# Minibinder design against a bacterial PfkB family carbohydrate kinase

The target was a bacterial carbohydrate kinase of the PfkB family, possibly only one domain of it. The site comprised its N-terminal strand, the helix running through Lys39, Gln43 and Ala50, and a patch around Met118 and Phe121.

Target sequence: MKVLNVGSLNIDHTYQLERIVAPGETITSKQMSVYAGGKGLNQSIAIARAGIEVYHAGKIGIDGQFLIELCNDSGVNSTFIETGVIPTGNAIIQVTSQGQNSIILYPGANRSLDKAWMTKF

Starting 70-residue binder: MIYRIKIKFIKLKDEFIFIIEIDDFEKDGDKTIRVEEKDKGKEFILYIRADSEEEAIKKLIDFLKEVEKQ

A model of the two together, with the target as the first chain:
């Protein structure tokens, strides 16, 4: 069987902090990490790991090329991932050593996954 | 949590092609898996009760394998 999974792709910027930044405050992070994210992409990777031939359908910006590379490395076919001028969906994630988090989410290119786009499948 | 999965399938001579879209969907219900068949018989809405997305995906794959056997 073949599966075409339609869903989001994200770039997640995770900042390790002592505390969540307050309004007007400037703090220095201990570490910043960039991860591939998005519920849709994570689903496709999980399906590939189960040994199913999977294609991901979604939208990224020019800044999302490493998500294509991850698909290739994970056994997810990227043929139906469209690259456009709208930035890839992204998140800014603050995480503290106490387990607190704060998330700023920009849907970006994922917002273009609408009914009109879906009709091609 | 209940995951709602839209499934369109196409049977070819040698294989099945499944086009899926997975949403988070909160709804009360006792069934582990519930199926709604859409018009034309080529589309389904699958509702899966699972404690995680990973579990929901495992149940989805098991369902698709059963469809392929038929």
């Amino acid at each position: 069987m073949k599966v075409l999974n339609v869903g989001s792709l994200n770039i997640d910027h995770t900042y390790q902090l002592e505390r969540i930044v307050a309004p007007g405050e400037t703090i220095t992070s201990k570490q910043m990490s960039v991860y591939a994210g998005g519920k849709g992409l994570n689903q496709s990777i999980a399906i590939a790991r189960a040994g199913i031939e999977v294609y991901h359908a979604g939208k990224i910006g020019i800044d999302g090329q490493f998500l294509i590379e991850l698909c290739n490395d994970s056994g997810v076919n990227s043929t139906f991932i469209e690259t456009g001028v709208i930035p890839t969906g992204n998140a800014i994630i603050q995480v503290t050593s106490q387990g607190q988090n704060s998330i700023i989410l920009y849907p970006g290119a994922n917002r273009s996954l609408d009914k009109a786009w879906m009709t091609k499948f | 949590m209940i995951y709602r999965i839209k499934i369109k399938f196409i049977k070819l001579k040698d294989e099945f092609i499944f086009i899926i879209e997975i949403d988070d969907f909160e709804k009360d219900g006792d069934k582990t898996i519930r199926v709604e068949e859409k018009d034309k018989g080529k589309e389904f809405i699958l509702y899966i009760r699972a404690d995680s997305e990973e579990e929901a995906i495992k149940k989805l794959i098991d369902f698709l394998k059963e469809v392929e056997k038929q």

All structures and binding effects here were computed, not measured. The binder's second strand initially paired with the target's N-terminal strand, while its helix lay across target Gln43, Ile52 and Met1. Each step made substitutions in the working design, the best binder so far, and was compared with it.

## The paired strand and its neighbors

Step 1, Ile20→Phe + Glu53→Arg + Leu64→Gln, brought a large predicted loss. Binder Ile20 had packed against target Val3 and Asn5, Glu53 had hydrogen-bonded to target Gln43, and Leu64 had covered target Met1. No reliable complex emerged, so crowding, charge reversal and lost hydrophobic contact all remained possible causes.

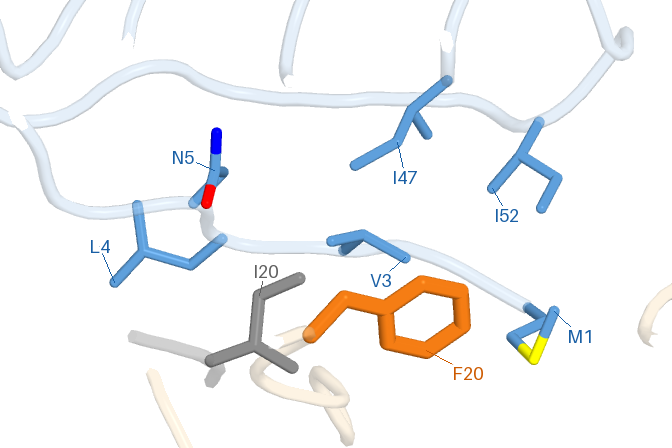
Ile20→Phe near target Val3, Leu4 and Asn5, with the old side chain gray, the new one orange and target residues blue. The close-ups each come from a single predicted structure, whose polar contacts are dashed; the text counts only contacts that most of the models share.

Step 2, Lys8→Leu + Phe16→Glu + Ile22→Lys, was computed to be highly unfavorable, and its placement was also uncertain. Leucine could not supply Lys8's side-chain hydrogen bond to the target Phe121 backbone. The other substitutions put charges where the binder had met target Lys2 and Gln43.

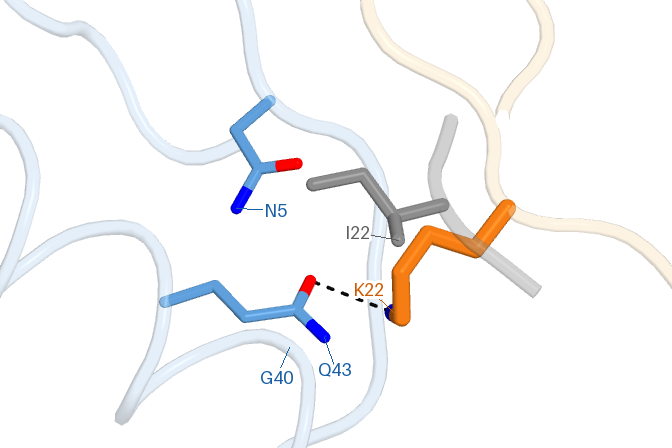
Ile22→Lys near target Asn5, Gly40 and Gln43.

For step 3, Lys6→Tyr + Phe9→Pro + Arg34→Glu, the predicted effect was positive, and this became the working design. These positions, in the binder's first and third strands, never touched the target consistently. Binder Ile57 gained packing on target Ile47, while binder Glu15 came near the like-charged target Glu53. The contacts did not clearly explain the gain.

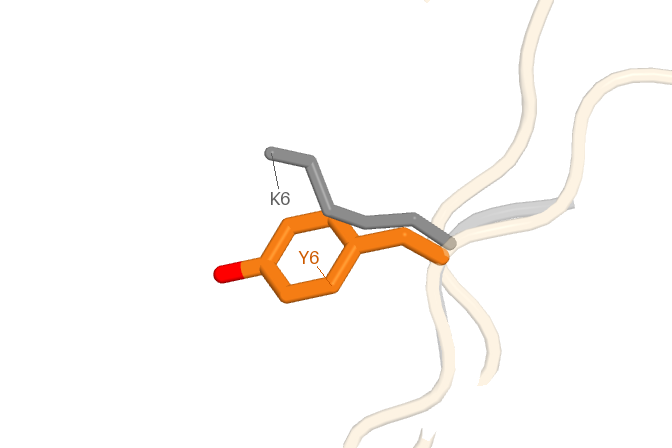
Lys6→Tyr, with no target residue close enough to draw.

Step 4, Lys8→Met + Ile17→Asp + Asp24→Trp, gave much lower predicted affinity. Binder Asp17 took over backbone pairing with target Lys2, but Met8 lost the bond to target Phe121, and Trp24 merely packed on target Lys39 where aspartate had formed a salt bridge. Those polar losses may have outweighed the new contacts.

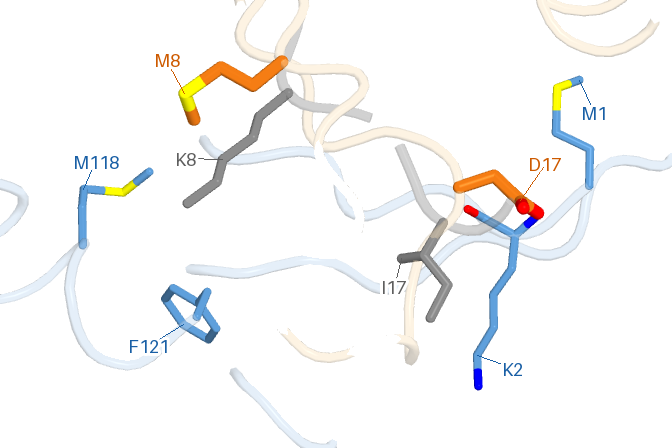
Ile17→Asp + Lys8→Met with target Met1, Lys2, Met118 and Phe121.

## The helix and the N-terminal strand

Step 5, Glu21→Ile + Ile57→Leu + Glu68→Asp, was predicted to be very damaging. In the binder's loop, Ile21 reached target Val6 and Met118. In its helix, however, Leu57 left target Ile47, and Asp68 lost the hydrogen bond to the target Met1 backbone, perhaps for lack of reach.

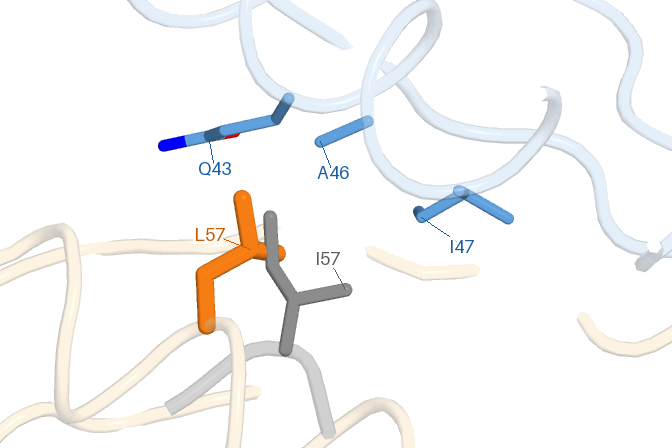
Ile57→Leu beside target Gln43, Ala46 and Ile47.

With Glu15→Arg + Ile19→Leu + Ile20→Gln, step 6 had a strongly negative predicted effect. The binder shifted: Arg15 could not keep the salt bridge to target Lys2, Leu19 moved from target Leu4 and Phe121 to Asn5, and Gln20 disengaged. Disrupted strand pairing was a plausible cause.

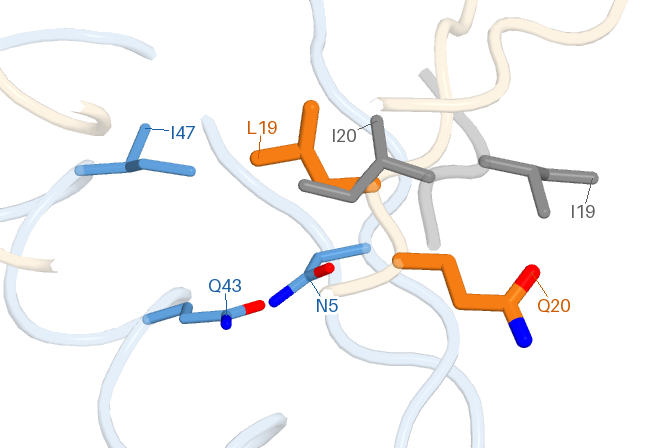
Ile19→Leu + Ile20→Gln near target Asn5, Gln43 and Ile47, with the old binder overlaid on the new pose.

Predicted affinity was lower after step 7, Glu15→Asp + Phe16→Gly + Asp24→Glu. Although both acids kept their charge, the salt bridges to target Lys2 and Lys39 vanished as the binder moved. Binder Gly16 and Phe18 lost their backbone pairing, possibly because glycine is a poor strand former.

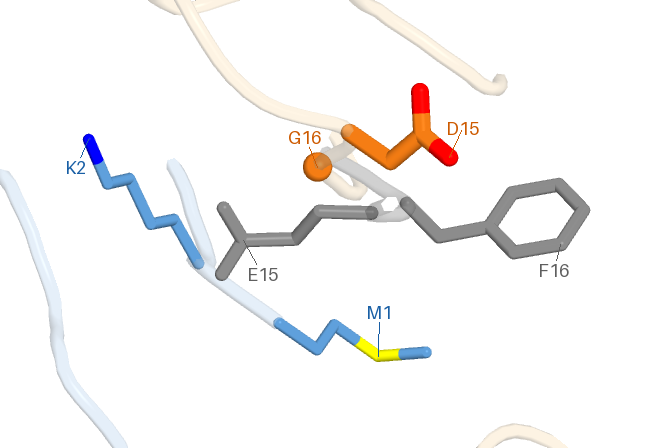
Glu15→Asp + Phe16→Gly beside target Met1 and Lys2.

Step 8, Glu15→Asp + Ile22→Asp + Glu53→Phe, produced a large predicted loss. It shortened the acid facing target Lys2 and replaced both a hydrophobic contact and a hydrogen-bonding partner of target Gln43. Without a dependable model of the complex, the cause stayed unresolved.

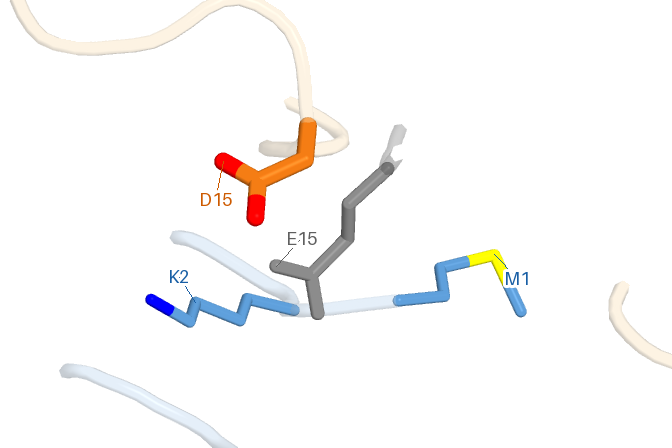
Glu15→Asp near target Met1 and Lys2.

Step 9, Glu53→Thr + Ile61→Trp + Leu64→Met, was computed to be very unfavorable. All lay in the binder's helix, where Thr53 only grazed target Gln43, Trp61 spread from target Ile52 onto Met1, and Met64 turned to target Val3. Binder Lys65 lost its packing on target Met1 and Glu68 its hydrogen bond there, suggesting that tryptophan's bulk displaced them.

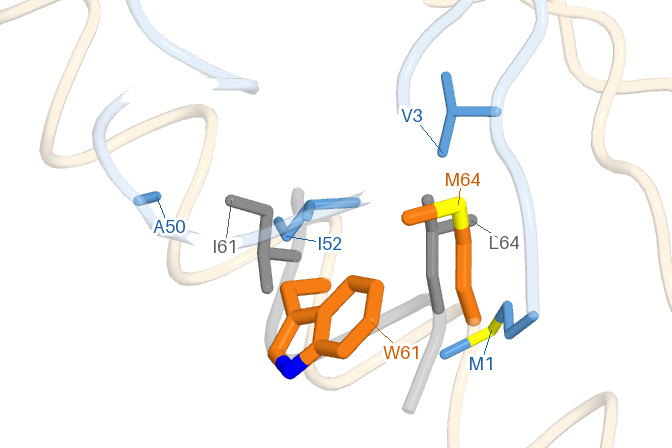
Ile61→Trp + Leu64→Met among target Met1, Val3, Ala50 and Ile52.

## Along the strand from target Lys2 to Val6

Step 10, Phe16→Asp + Ile19→Met + Ile20→Tyr, left predicted affinity far lower. Binder Asp16 let go of target Lys2, and Met19 traded target Phe121 for Val6. Tyr20 reached target Ile47 but lost its backbone bond to target Val6, so the pairing apparently frayed at both ends.

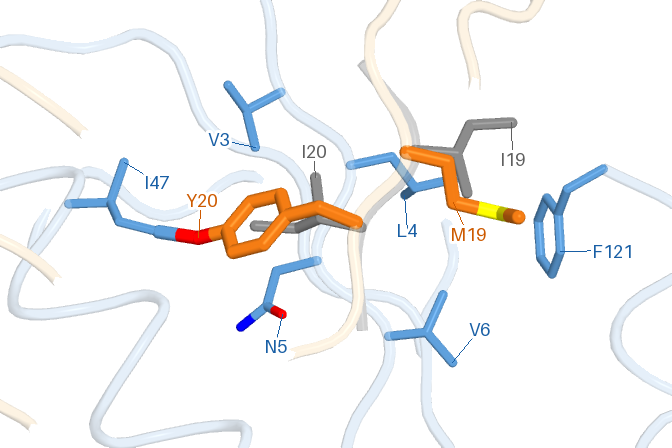
Ile20→Tyr + Ile19→Met along target Val3 to Val6, with Ile47 and Phe121.

The predicted effect of step 11, Glu15→Gln + Asp24→Glu + Leu64→Glu, was sharply negative. In a shifted pose, Gln15 paired with the target Lys2 backbone and binder Asp14 inherited the salt bridge. Glu24 lost target Lys39, while Glu64 set a charge against the hydrophobic target Met1, probably a poor match.

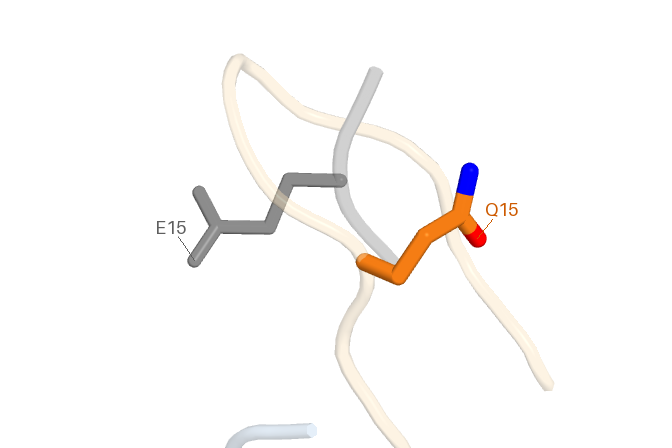
Glu15→Gln, with the old binder overlaid on the new pose and no target residue close enough to draw.

Step 12, Ile20→Met + Glu21→Arg + Ile57→Asn, was predicted to be damaging. Met20 preserved the strand contacts, and Arg21 packed on target Val6 and Met118. However, polar Asn57 left target Ile47, binder Ile19 left target Phe121, and the salt bridge to target Lys2 broke, any of which could have contributed.

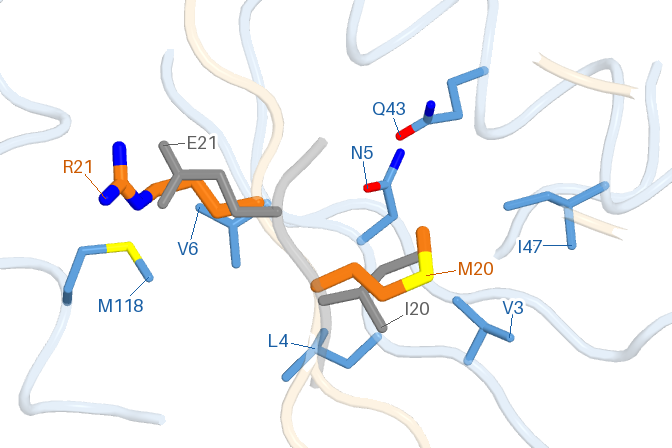
Ile20→Met + Glu21→Arg along target Val3 to Val6, with Gln43, Ile47 and Met118.

Step 13, Glu15→Gln + Ile22→Val + Glu68→Ser, caused a large predicted loss. Val22 still touched target Gln43, but Gln15 offered target Lys2 only a neutral hydrogen bond, and Ser68 no longer bonded to the target Met1 backbone. The acids seemed to have helped anchor this end.

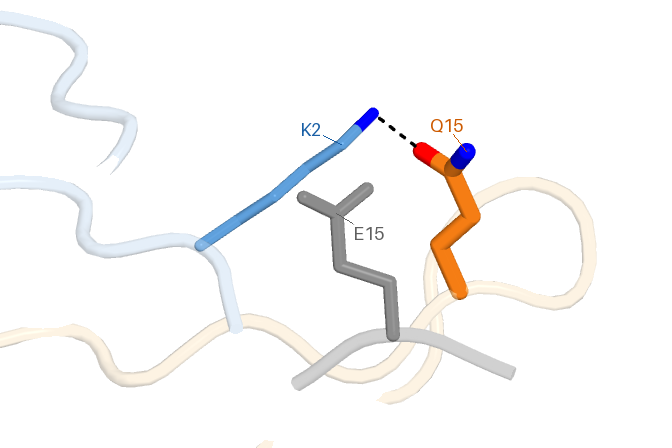
Glu15→Gln beside target Lys2, with the old binder overlaid on the new pose.

Step 14, Phe16→Gln + Phe18→Thr + Glu21→Gln, was predicted to be tolerated, with essentially no change, and was not carried forward. Gln16 lost its pairing with target Lys2, and Gln21 gained contact with target Val6. Thr18 gave up packing on target Met1 but kept its backbone bonds to target Lys2 and Leu4, suggesting that in this arrangement a strand-favoring residue sufficed.

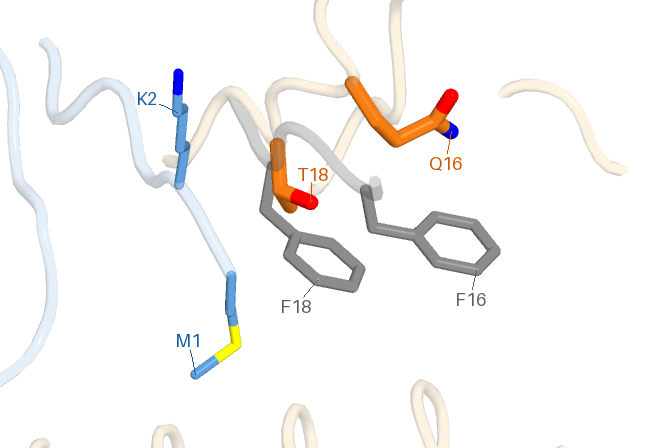
Phe18→Thr + Phe16→Gln beside target Met1 and Lys2.

## The strand's end and the adjoining loop

Step 15, Glu15→Trp + Ile20→Tyr + Glu21→Tyr, was computed to be unfavorable. The binder shifted, and none of the new aromatics engaged the target well. The salt bridge from position 15 and the backbone bonds from position 20 disappeared, perhaps because the rings were too bulky.

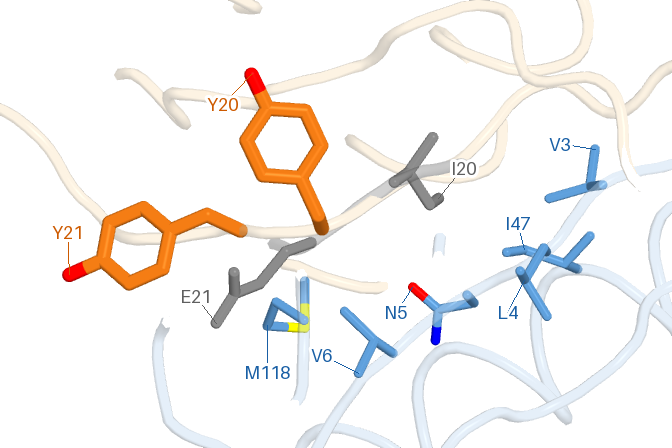
Ile20→Tyr + Glu21→Tyr near target Val3 to Val6, Ile47 and Met118.

Step 16, Ile20→Thr + Glu53→Asp + Ile57→Val, brought a predicted gain and became the working design. Thr20 left the strand pairing and hydrogen-bonded through its backbone to target Gln43. Asp53 exchanged that glutamine for a salt bridge with target Lys39, while Val57 stayed on target Gln43. The strand slid by one residue, so binder Ile17 and Ile19 now paired with the target, and Glu21 reached target Ser8 and Gly40. The smaller side chains may have permitted this fit, though none was tested alone.

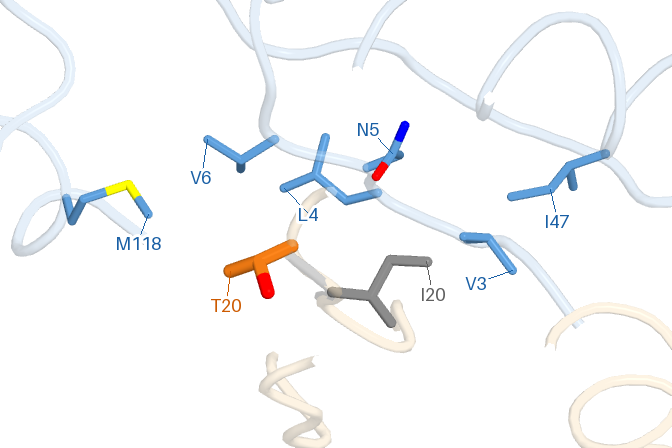
Ile20→Thr near target Val3 to Val6, Ile47 and Met118.

After step 17, Lys8→Pro + Glu21→Gln + Ile22→Val, predicted affinity was much lower. Binder Lys8 had only brushed target Phe121, and Pro8 made no lasting contact. Gln21 turned to target Gln43, abandoning the hydrogen bonds to target Val6, Ser8 and Gly40, and Val22 lost its backbone bond to target Gln43. Gln21 had been tolerated in step 14, so the acid may have mattered only once the strand had slid, although proline could also have distorted the binder.

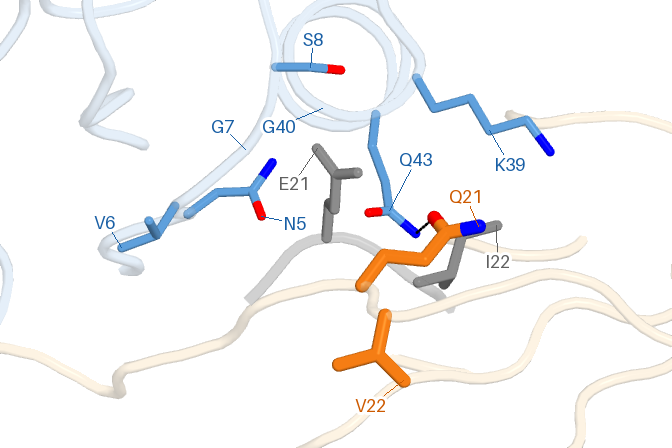
Glu21→Gln + Ile22→Val near target Val6, Ser8, Gly40 and Gln43.

## The interface as a whole

The best design came from step 16 and included the substitutions of step 3. Its interface was modelled with confidence, and its predicted gain over the start was large.

Final sequence: MIYRIYIKPIKLKDEFIFITEIDDFEKDGDKTIEVEEKDKGKEFILYIRADSDEEAVKKLIDFLKEVEKQ

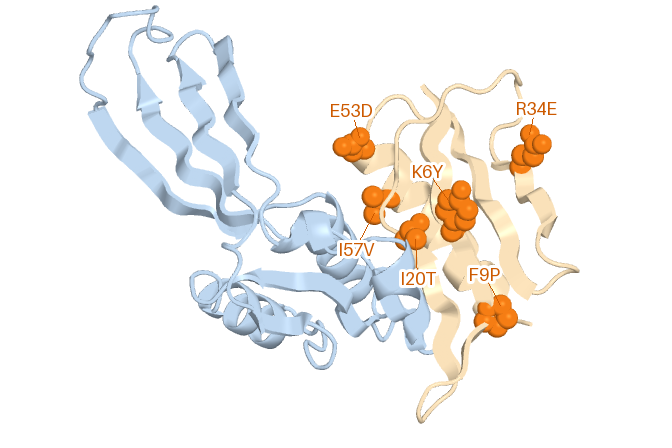
The final complex, with the target pale blue, the binder pale orange and side chains that differ from the start as orange spheres.

The predictions favored a binder strand that paired with target Lys2, Leu4 and Val6, with hydrophobic side chains on both faces. Binder Ile17 and Ile19 supplied the pairing, Phe16 covered target Leu4 and Tyr55, and Phe18 met target Met118 and Phe121. Binder Ile10 and Leu12 added packing on target Phe121 and Phe80.

They also favored acids at binder positions 14, 21 and 53, facing target Lys2, the Ser8 and Gly40 backbone, and Lys39, respectively. Compact residues at binder positions 20 and 57 sat by target Gln43. Along the helix, binder Ile61 and Leu64 provided aliphatic packing on target Ala46, Ile47, Ala50 and Ile52, and Glu68 lay against target Met1.

Combinations that put long or aromatic side chains at binder position 20, removed the acid at 53, shortened Glu68 or replaced Glu15 or Ile22 were disfavored. Because substitutions always came in groups, and most were tested before the strand slid, these position-level preferences remained inferences.